A phenylalanine on one helix of the target, flanked by aliphatic side chains and bordered by charged ones, is the landmark of this binding site. The target is a co-chaperone DjlA N-terminal domain-containing protein from Desulfuromonadales, and the binder is a helical miniprotein of 69 residues. All structures and binding outcomes described here come from computation, not from measurement.

Target sequence: MGIFDKLLGKEAKLTPKSAFALAILSLIAADGQVDEEEFLYLRRLFKGDQSALEQAVKVLRGGASVRDCVPMVAATLDDKQKKVVMANLVDLAMADGHLAGTEKEMLTLYLEAFKMSEADIRPIVDVMATKNNFAAF

Starting binder sequence: MSKFEEFKKEMFEKLANANISSKDASKKAFLDLFLDAILFYVKNPDIDDDDFSSFFRKLREAFRERYLQ

Folding the sequences together gives this model.
């Protein structure tokens, strides 16, 4: 095990797909409440790319705080990928039709790190609020 | 015994031995259980979605009961 391997952080290497997984896991971890819906979401996204999910899990088990994940994700993604990630984070955070609490805090951190505004995600927030308004039935 | 049945047994054993001495310890313990579960679920696509959901729901409820006592 050479100095080169330590400097490159072999266990913490992120790809765009593992950064995507890490963003989702960081949101779930920050809330601390996990239900079966998150499993279906993650399975659908990472079916056939187990390595990406494994890399993200390794980062969290390696002691990175949920807040530490944000800059790691931002450094790995391009602008198009950041928009895709933000849309999925909003979708997960608004499962009950509202955006509040710890999940709102995490989305704010991702917006800042991605150099995006709340206006950039407003259309997504509005669609999720409408889509998840099951009380209308 | 199937691979899924063995995994379920392991998860409940981990739950029984989990450190729940503080709010932070409990949060970390359940996160670790969740991370094991999602990796297993993704790696084993033949598992019925309803069966896995039922399992995790029982695991979560058992964790809540242990934490609240």
């Amino acid at each position: 095990m050479g100095i080169f391997d330590k400097l490159l952080g072999k266990e913490a290497k992120l790809t765009p797909k593992s950064a995507f997984a890490l963003a989702i896991l960081s949101l779930i971890a920050a809330d601390g409440q996990v239900d079966e819906e998150e499993f279906l979401y993650l399975r659908r996204l990472f079916k056939g790319d187990q390595s990406a999910l494994e890399q993200a899990v390794k980062v969290l088990r390696g002691g990175a705080s949920v807040r530490d994940c944000v800059p790691m994700v931002a450094a790995t993604l391009d602008d198009k990928q950041k928009k895709v990630v933000m849309a999925n984070l909003v979708d997960l955070a608004m499962a009950d039709g509202h955006l509040a609490g710890t999940e709102k805090e995490m989305l704010t951190l991702y917006l800042e790190a991605f150099k995006m505004s709340e206006a950039d995600i407003r259309p997504i927030v509005d669609v999720m609020a409408t889509k998840n308004n099951f009380a209308a039935f | 015994m199937s691979k899924f049945e063995e995994f379920k047994k392991e998860m409940f054993e981990k739950l029984a031995n989990a450190n729940i001495s503080s709010k932070d310890a409990s949060k970390k313990a359940f996160l670790d259980l969740f991370l094991d579960a999602i990796l297993f679920y993704v790696k084993n696509p033949d598992i019925d979605d309803d069966d896995f959901s039922s399992f995790f729901r029982k695991l979560r409820e058992a964790f809540r009961e242990r934490y609240l006592q």

In the starting model, that landmark, target Phe39, is surrounded by Phe34, Ala37, Ile38 and Tyr41 from the binder's second helix and by Phe52 and Phe56 from its third. The second helix also crosses a nonpolar stretch formed by target Leu25, Leu53, Val57 and Leu60. Around the edge, target Glu36, Arg43, Glu54 and Arg61 make salt bridges with the binder. Each design below makes one replacement in the binder and is compared with the current lead, initially the starting sequence.

## Design 1: Phe56 to tryptophan

With p.Phe56Trp, computed binding goes up. The original phenylalanine, on the third helix, rests against target Val34 and Phe39. Tryptophan keeps both partners and adds a hydrogen bond to the Val34 backbone, so the benefit plausibly comes from a broader ring that also carries a donor. Elsewhere, binder Phe34 reaches target Leu25, while binder Tyr41 loses its hydrogen bond to target Arg43. This design becomes the current lead.

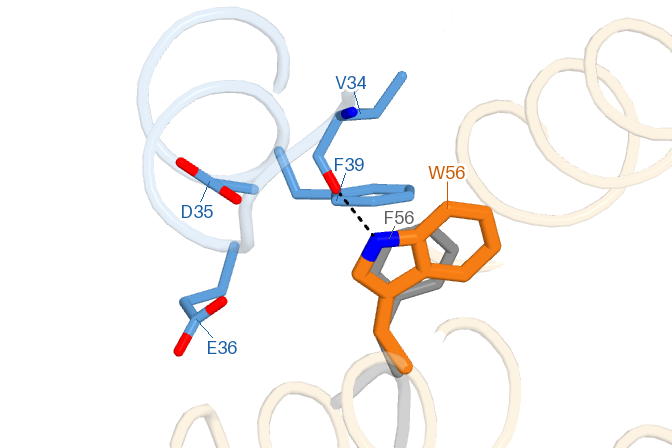
Close-up of p.Phe56Trp with target Val34, Asp35, Glu36 and Phe39, showing the old side chain in gray, the new one in orange and target residues in blue. Throughout, dashed lines are the polar contacts of just the one model drawn; a bond that most other predictions lack is treated as absent in the text.

## Design 2: Ile38 to methionine

The replacement p.Ile38Met leaves predicted binding about the same. Isoleucine, in the middle of the second helix, touches target Phe39 and Leu42. Methionine preserves those contacts and extends to target Leu53. A flexible nonpolar chain seems to fit here, but its extra reach brings no evident benefit, and Ile38 stays.

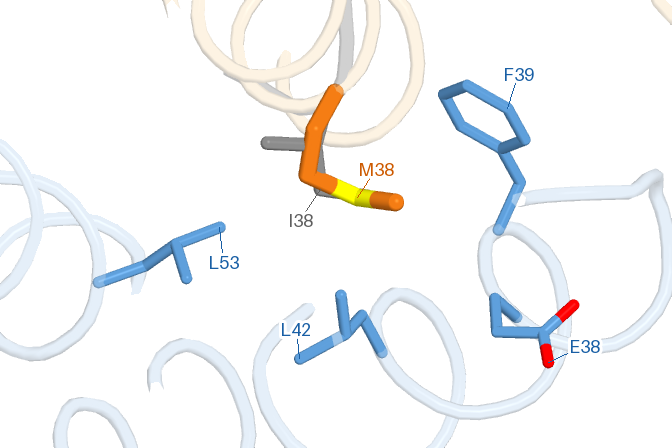
The p.Ile38Met replacement beside target Glu38, Phe39, Leu42 and Leu53.

## Design 3: Ile38 to tryptophan

The modelled interaction gets much weaker with p.Ile38Trp. Besides isoleucine's partners, target Phe39 and Leu42, the indole meets target Leu25, Phe46 and Leu53. Binder Trp56 gains target Glu36, and binder Val42 loses target Arg43. Wider contact need not mean better fit: a large, rigid ring probably crowds a space that accepts isoleucine or methionine. The lead is unchanged.

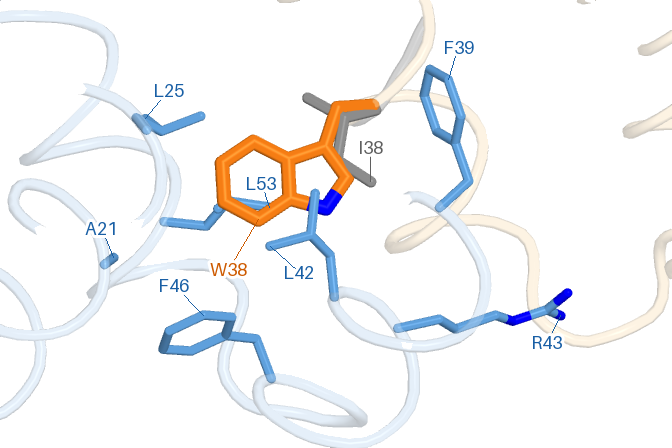
The p.Ile38Trp replacement among target Leu25, Phe39, Leu42, Phe46 and Leu53.

## Design 4: Arg60 to alanine

Computed binding holds roughly steady after p.Arg60Ala. In the current lead, this third-helix arginine donates a hydrogen bond to the backbone of target Val34 and pairs with target Asp35. Alanine makes no lasting contact at all. The polar links may be worth little because water competes for the same groups. The lead retains Arg60.

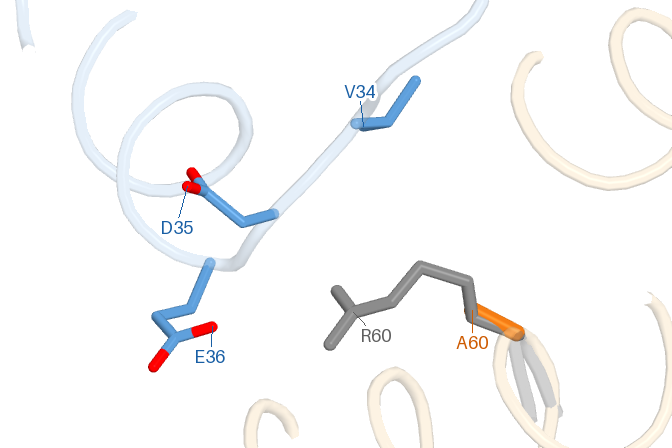
Binder position 60 in p.Arg60Ala, with target Val34, Asp35 and Glu36.

## Design 5: Pro45 to glutamate

The design carrying p.Pro45Glu is predicted to bind about as well as the lead. Proline, in the loop after the second helix, only grazes target Arg43. Glutamate lies against target Lys47 without forming a salt bridge, and binder Tyr41 regains its hydrogen bond to target Arg43. Placing opposite charges near each other is apparently not enough at this edge, and the replacement is set aside.

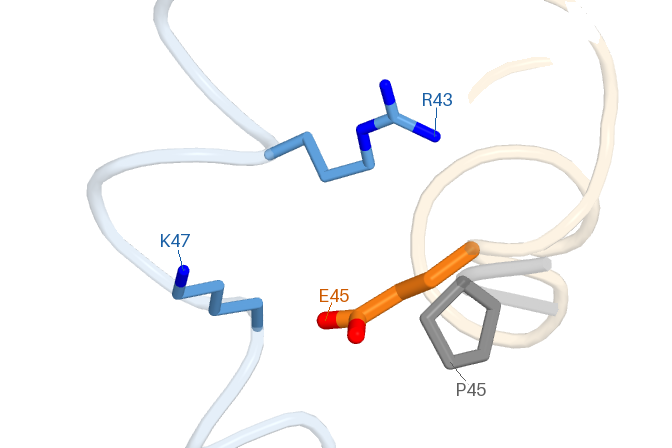
The p.Pro45Glu replacement near target Arg43 and Lys47.

## Design 6: Trp56 to tyrosine

With p.Trp56Tyr, computed binding goes down. Like tryptophan, tyrosine touches target Val34 and Phe39 and hydrogen-bonds to the Val34 backbone, and it also meets target Asp35 and Glu36. Farther away, binder Asp32 loses its salt bridge to target Arg61. Since the backbone bond survives, tryptophan's advantage over both smaller rings may owe more to its size and shape than to that bond alone. Trp56 stays.

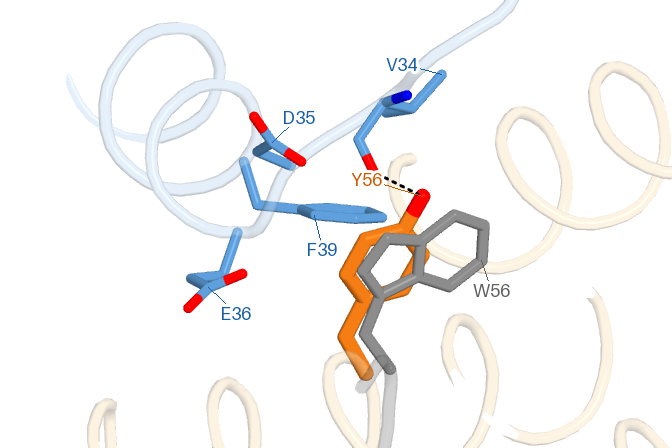
The p.Trp56Tyr replacement with target Val34, Asp35, Glu36 and Phe39.

## Design 7: Lys27 to glutamate

The charge reversal p.Lys27Glu makes no appreciable difference to the modelled interaction. Neither lysine nor glutamate, early in the second helix, keeps a persistent hold on the target in these models. That fits a peripheral position where charge matters little. Lys27 is kept.

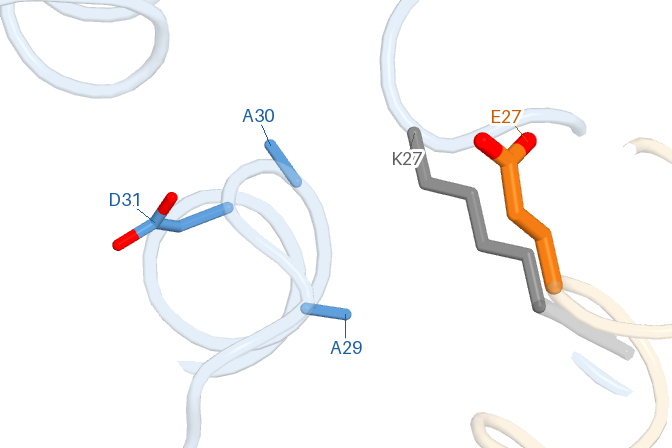
Binder position 27 in p.Lys27Glu, with target Ala29, Ala30 and Asp31.

## Design 8: Leu35 to tyrosine

The design with p.Leu35Tyr is predicted to bind better. Leucine, on the second helix, contacts target Leu25, Val57, Leu60 and Arg61, and tyrosine keeps all but Leu25. Binder Lys27 now hydrogen-bonds to the backbone of target Ala29, while binder Tyr41 loses touch with target Leu40.

The contacts alone do not settle the cause. A flat ring with a polar tip may suit this border between aliphatic residues and an arginine. The current lead is now p.Leu35Tyr/p.Phe56Trp.

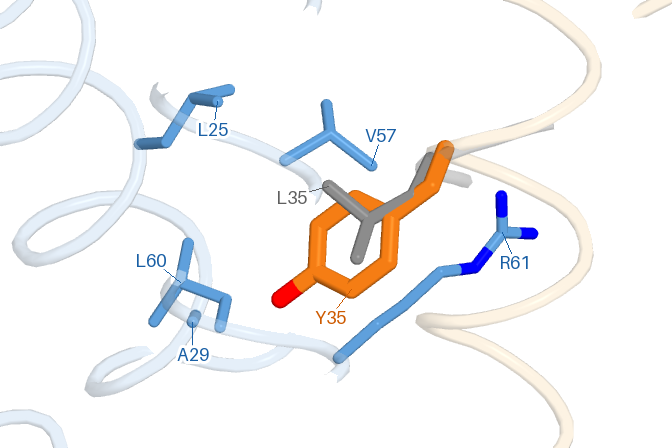
The p.Leu35Tyr replacement with target Leu25, Ala29, Val57, Leu60 and Arg61.

## Design 9: Leu39 to phenylalanine

Computed binding drops with p.Leu39Phe. One helical turn beyond binder Tyr35, leucine lies against target Leu53, Glu54 and Val57. Phenylalanine has the same partners, though binder Pro45 loses a backbone hydrogen bond to target Arg43. The local contacts do not explain the drop, but a rigid ring may sit less comfortably against this target helix. Binder Leu39 remains.

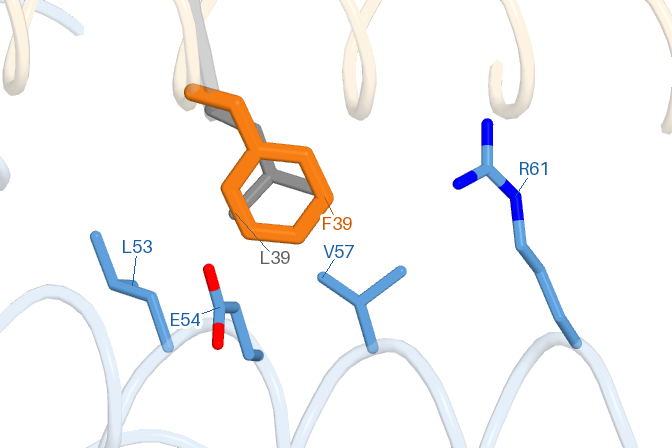
The p.Leu39Phe replacement facing target Leu53, Glu54, Val57 and Arg61.

## Design 10: Asp36 to glutamine

Predicted binding is essentially unchanged by p.Asp36Gln. The second-helix aspartate forms a salt bridge with target Arg61, whereas neutral glutamine simply rests against it. Binder Asp32 loses its backbone hydrogen bond to that arginine, and binder Tyr41 regains target Leu40. The charge at position 36 looks dispensable, perhaps because Asp32 also offers Arg61 a carboxylate. The lead keeps Asp36.

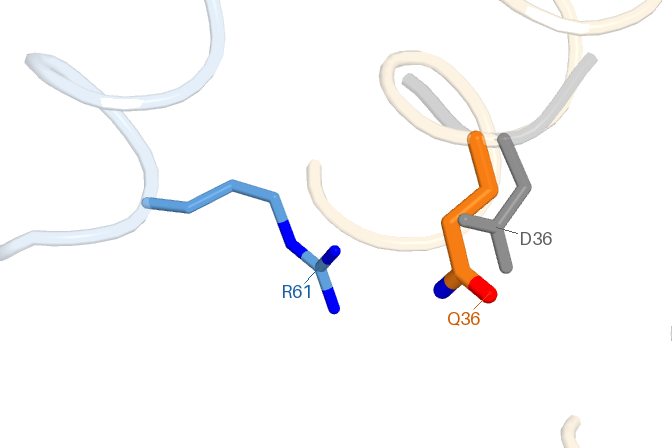
The p.Asp36Gln replacement next to target Arg61.

## Design 11: Leu39 to tyrosine

With p.Leu39Tyr, the binder is predicted to bind worse. Of leucine's partners, tyrosine retains only target Glu54, giving up the nonpolar Leu53 and Val57. Because phenylalanine also fares worse, the aromatic ring is a likelier common cause than the hydroxyl. The lead is unchanged.

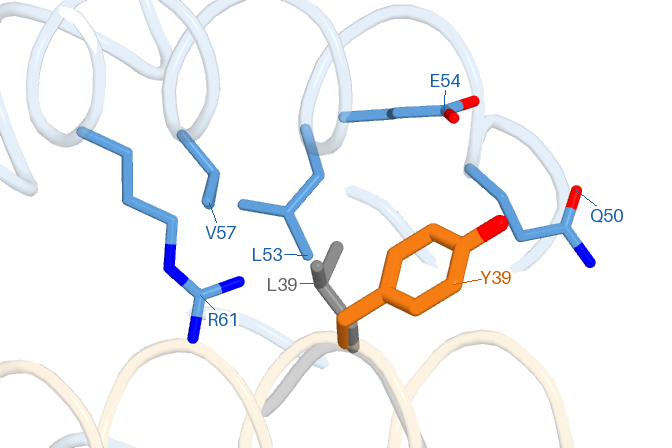
The p.Leu39Tyr replacement with target Gln50, Leu53, Glu54, Val57 and Arg61.

## Design 12: Tyr41 to phenylalanine

The modelled interaction is about as strong with p.Tyr41Phe as without it. Tyrosine, late in the second helix, contacts target Phe39 and Arg43 and hydrogen-bonds to the arginine. Phenylalanine keeps the ring contacts and adds target Leu40, but the hydrogen bonding to Arg43 disappears, as does that from the binder's Pro45 backbone. The hydroxyl therefore seems optional. Tyr41 stays.

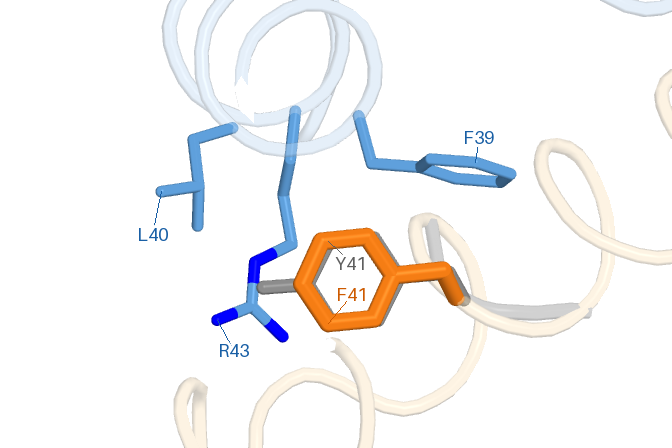
The p.Tyr41Phe replacement beside target Phe39, Leu40 and Arg43.

## Design 13: Ile38 to tryptophan alongside Tyr35

Made in the lead that now carries Tyr35, p.Ile38Trp sends computed binding sharply down. The indole retains isoleucine's contacts with target Phe39 and Leu42 and reaches Phe46 and Leu53, this time without Leu25. A large penalty in both backgrounds supports the inference that this hollow has too little room for tryptophan. Ile38 is retained.

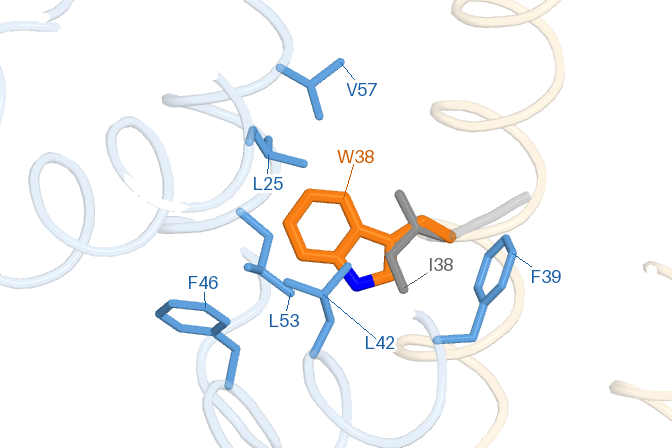
The p.Ile38Trp replacement with target Leu25, Phe39, Leu42, Phe46, Leu53 and Val57.

## Design 14: Phe30 to tryptophan

There is little change in predicted binding with p.Phe30Trp. Phenylalanine, on the second helix, leans on target Val34. Tryptophan exchanges that contact for a hydrogen bond to the backbone of target Gly32, in the same loop, and binder Tyr41 picks up target Leu40. The gains and the loss may roughly cancel, and the lead keeps Phe30.

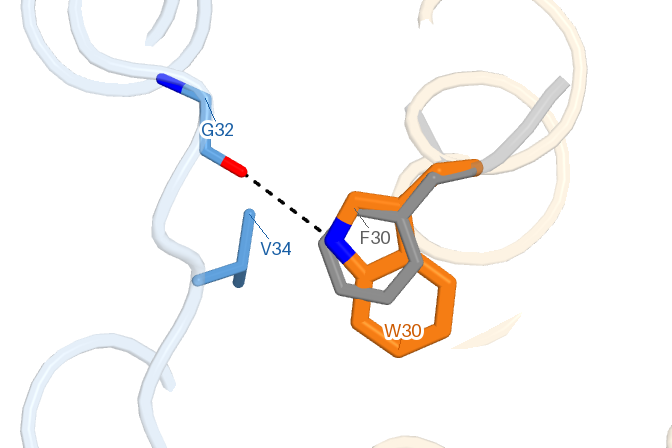
The p.Phe30Trp replacement near target Gly32 and Val34.

## Design 15: Leu39 to methionine

Computed binding stays level with p.Leu39Met. Methionine reproduces leucine's contacts with target Leu53, Glu54 and Val57. Set beside the phenylalanine and tyrosine results, this suggests that the spot accepts a nonpolar chain able to adjust its shape more readily than a ring. With no clear gain, binder Leu39 stays.

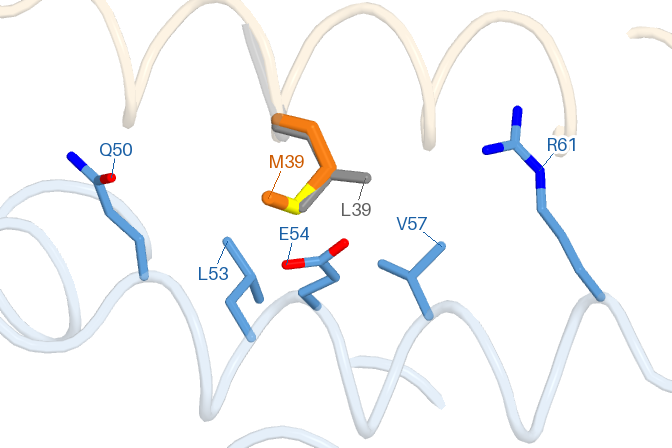
The p.Leu39Met replacement facing target Gln50, Leu53, Glu54, Val57 and Arg61.

## Design 16: Ile47 to methionine

The replacement p.Ile47Met has no clear effect on the modelled interaction. Both side chains, in the loop before the third helix, merely brush target Arg43, although binder Tyr41 recovers its contact with target Leu40. The position seems too marginal for this exchange to matter, and it is not carried forward.

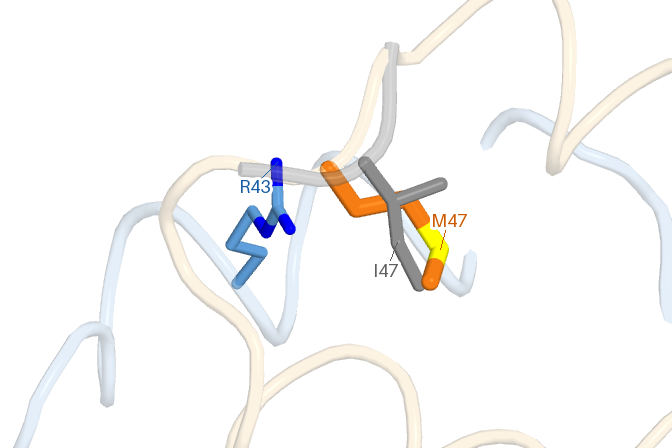
Binder position 47 in p.Ile47Met, with target Arg43.

## Design 17: Ser53 to phenylalanine

The modelled interaction gets stronger with p.Ser53Phe. The small serine on the third helix touches only target Glu36. Phenylalanine keeps that contact and spreads over target Phe39 and Leu40, probably covering nonpolar surface that serine cannot reach.

The gain comes despite losses elsewhere: binder Phe34 leaves target Leu42, binder Asp49 leaves target Leu40, and the backbone of binder Asn44 no longer hydrogen-bonds to target Arg43. The current lead becomes p.Leu35Tyr/p.Ser53Phe/p.Phe56Trp.

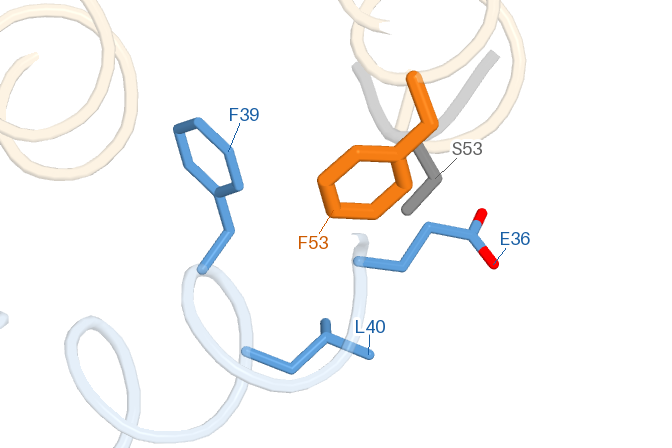
The p.Ser53Phe replacement with target Glu36, Phe39 and Leu40.

## Design 18: Lys43 to phenylalanine

With p.Lys43Phe, the binder is predicted to bind much as before. Lysine, at the end of the second helix, lies along target Gln50 and Glu54 and forms a salt bridge with the glutamate. Phenylalanine touches both but cannot pair with the charge. Either the bridge contributes little or the ring's contact makes up for it. Lys43 is kept.

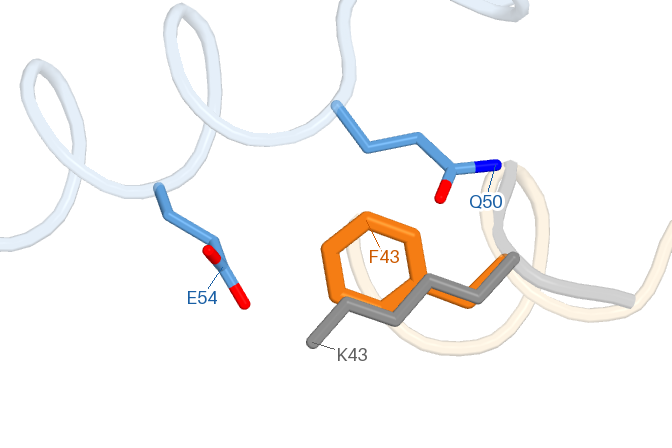
The p.Lys43Phe replacement beside target Gln50 and Glu54.

## Design 19: Lys27 to arginine

Computed binding scarcely moves with p.Lys27Arg. In the current lead, lysine hydrogen-bonds to the backbones of target Ala29 and Ala30, while arginine keeps only the link to Ala29. Together with the glutamate result in an earlier lead, this points to a tolerant position. The replacement is not adopted.

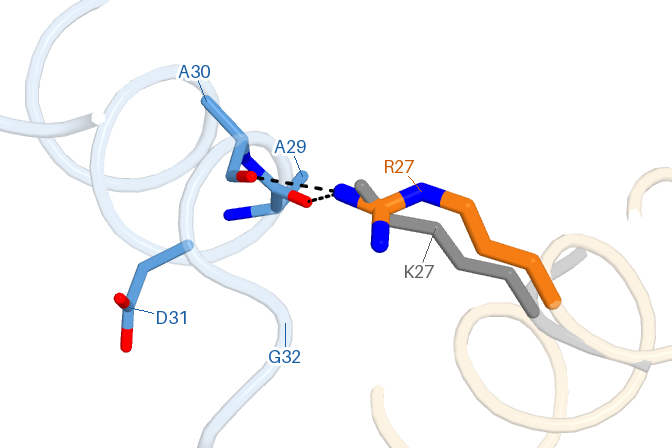
The p.Lys27Arg replacement with target Ala29, Ala30, Asp31 and Gly32.

## The resulting binder

The best design overall is design 17, p.Leu35Tyr/p.Ser53Phe/p.Phe56Trp. It is predicted to bind far better than the starting binder, and its interface is modelled with confidence.

Final binder sequence: MSKFEEFKKEMFEKLANANISSKDASKKAFLDLFYDAILFYVKNPDIDDDDFFSFWRKLREAFRERYLQ

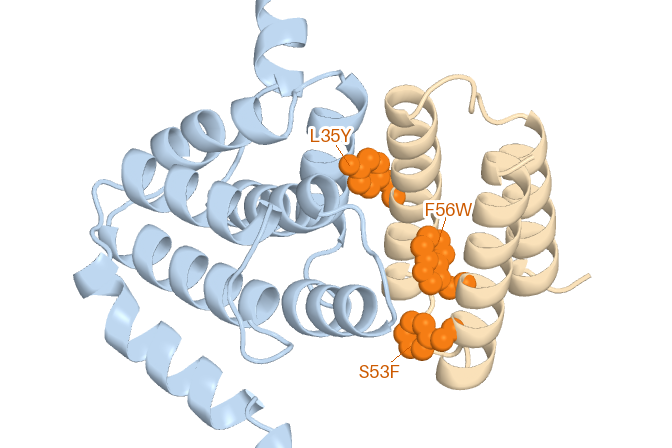
The whole final complex, with the target in pale blue, the binder in pale orange and the side chains that differ from the start as orange spheres.

## What the target asks of a binder

The predictions favor a largely aromatic enclosure around target Phe39. Phenylalanine at binder position 53 covers it together with target Leu40. Tryptophan at 56, preferred to phenylalanine and tyrosine, spans it and target Val34 while hydrogen-bonding to the Val34 backbone. Binder Phe34, Ala37, Ile38, Tyr41 and Phe52 complete the enclosure, though of these only positions 38 and 41 are tested. At binder position 35, facing target Val57, Leu60 and Arg61, tyrosine is favored over leucine.

Between these aromatic sites, the predictions favor aliphatic side chains of moderate size: isoleucine or methionine at binder position 38, and leucine or methionine at 39. The replacements to avoid are phenylalanine or tyrosine at 39 and, above all, tryptophan at 38, however much target surface it touches.

The rim is more permissive. The salt bridges from binder positions 36, 43 and 60, and the hydroxyl at 41, can each be given up singly with little change in computed binding, and the replacements tried at 27, 30, 45 and 47 are similarly neutral. What the models reward most is a side chain whose size and shape match the nonpolar surface beneath it.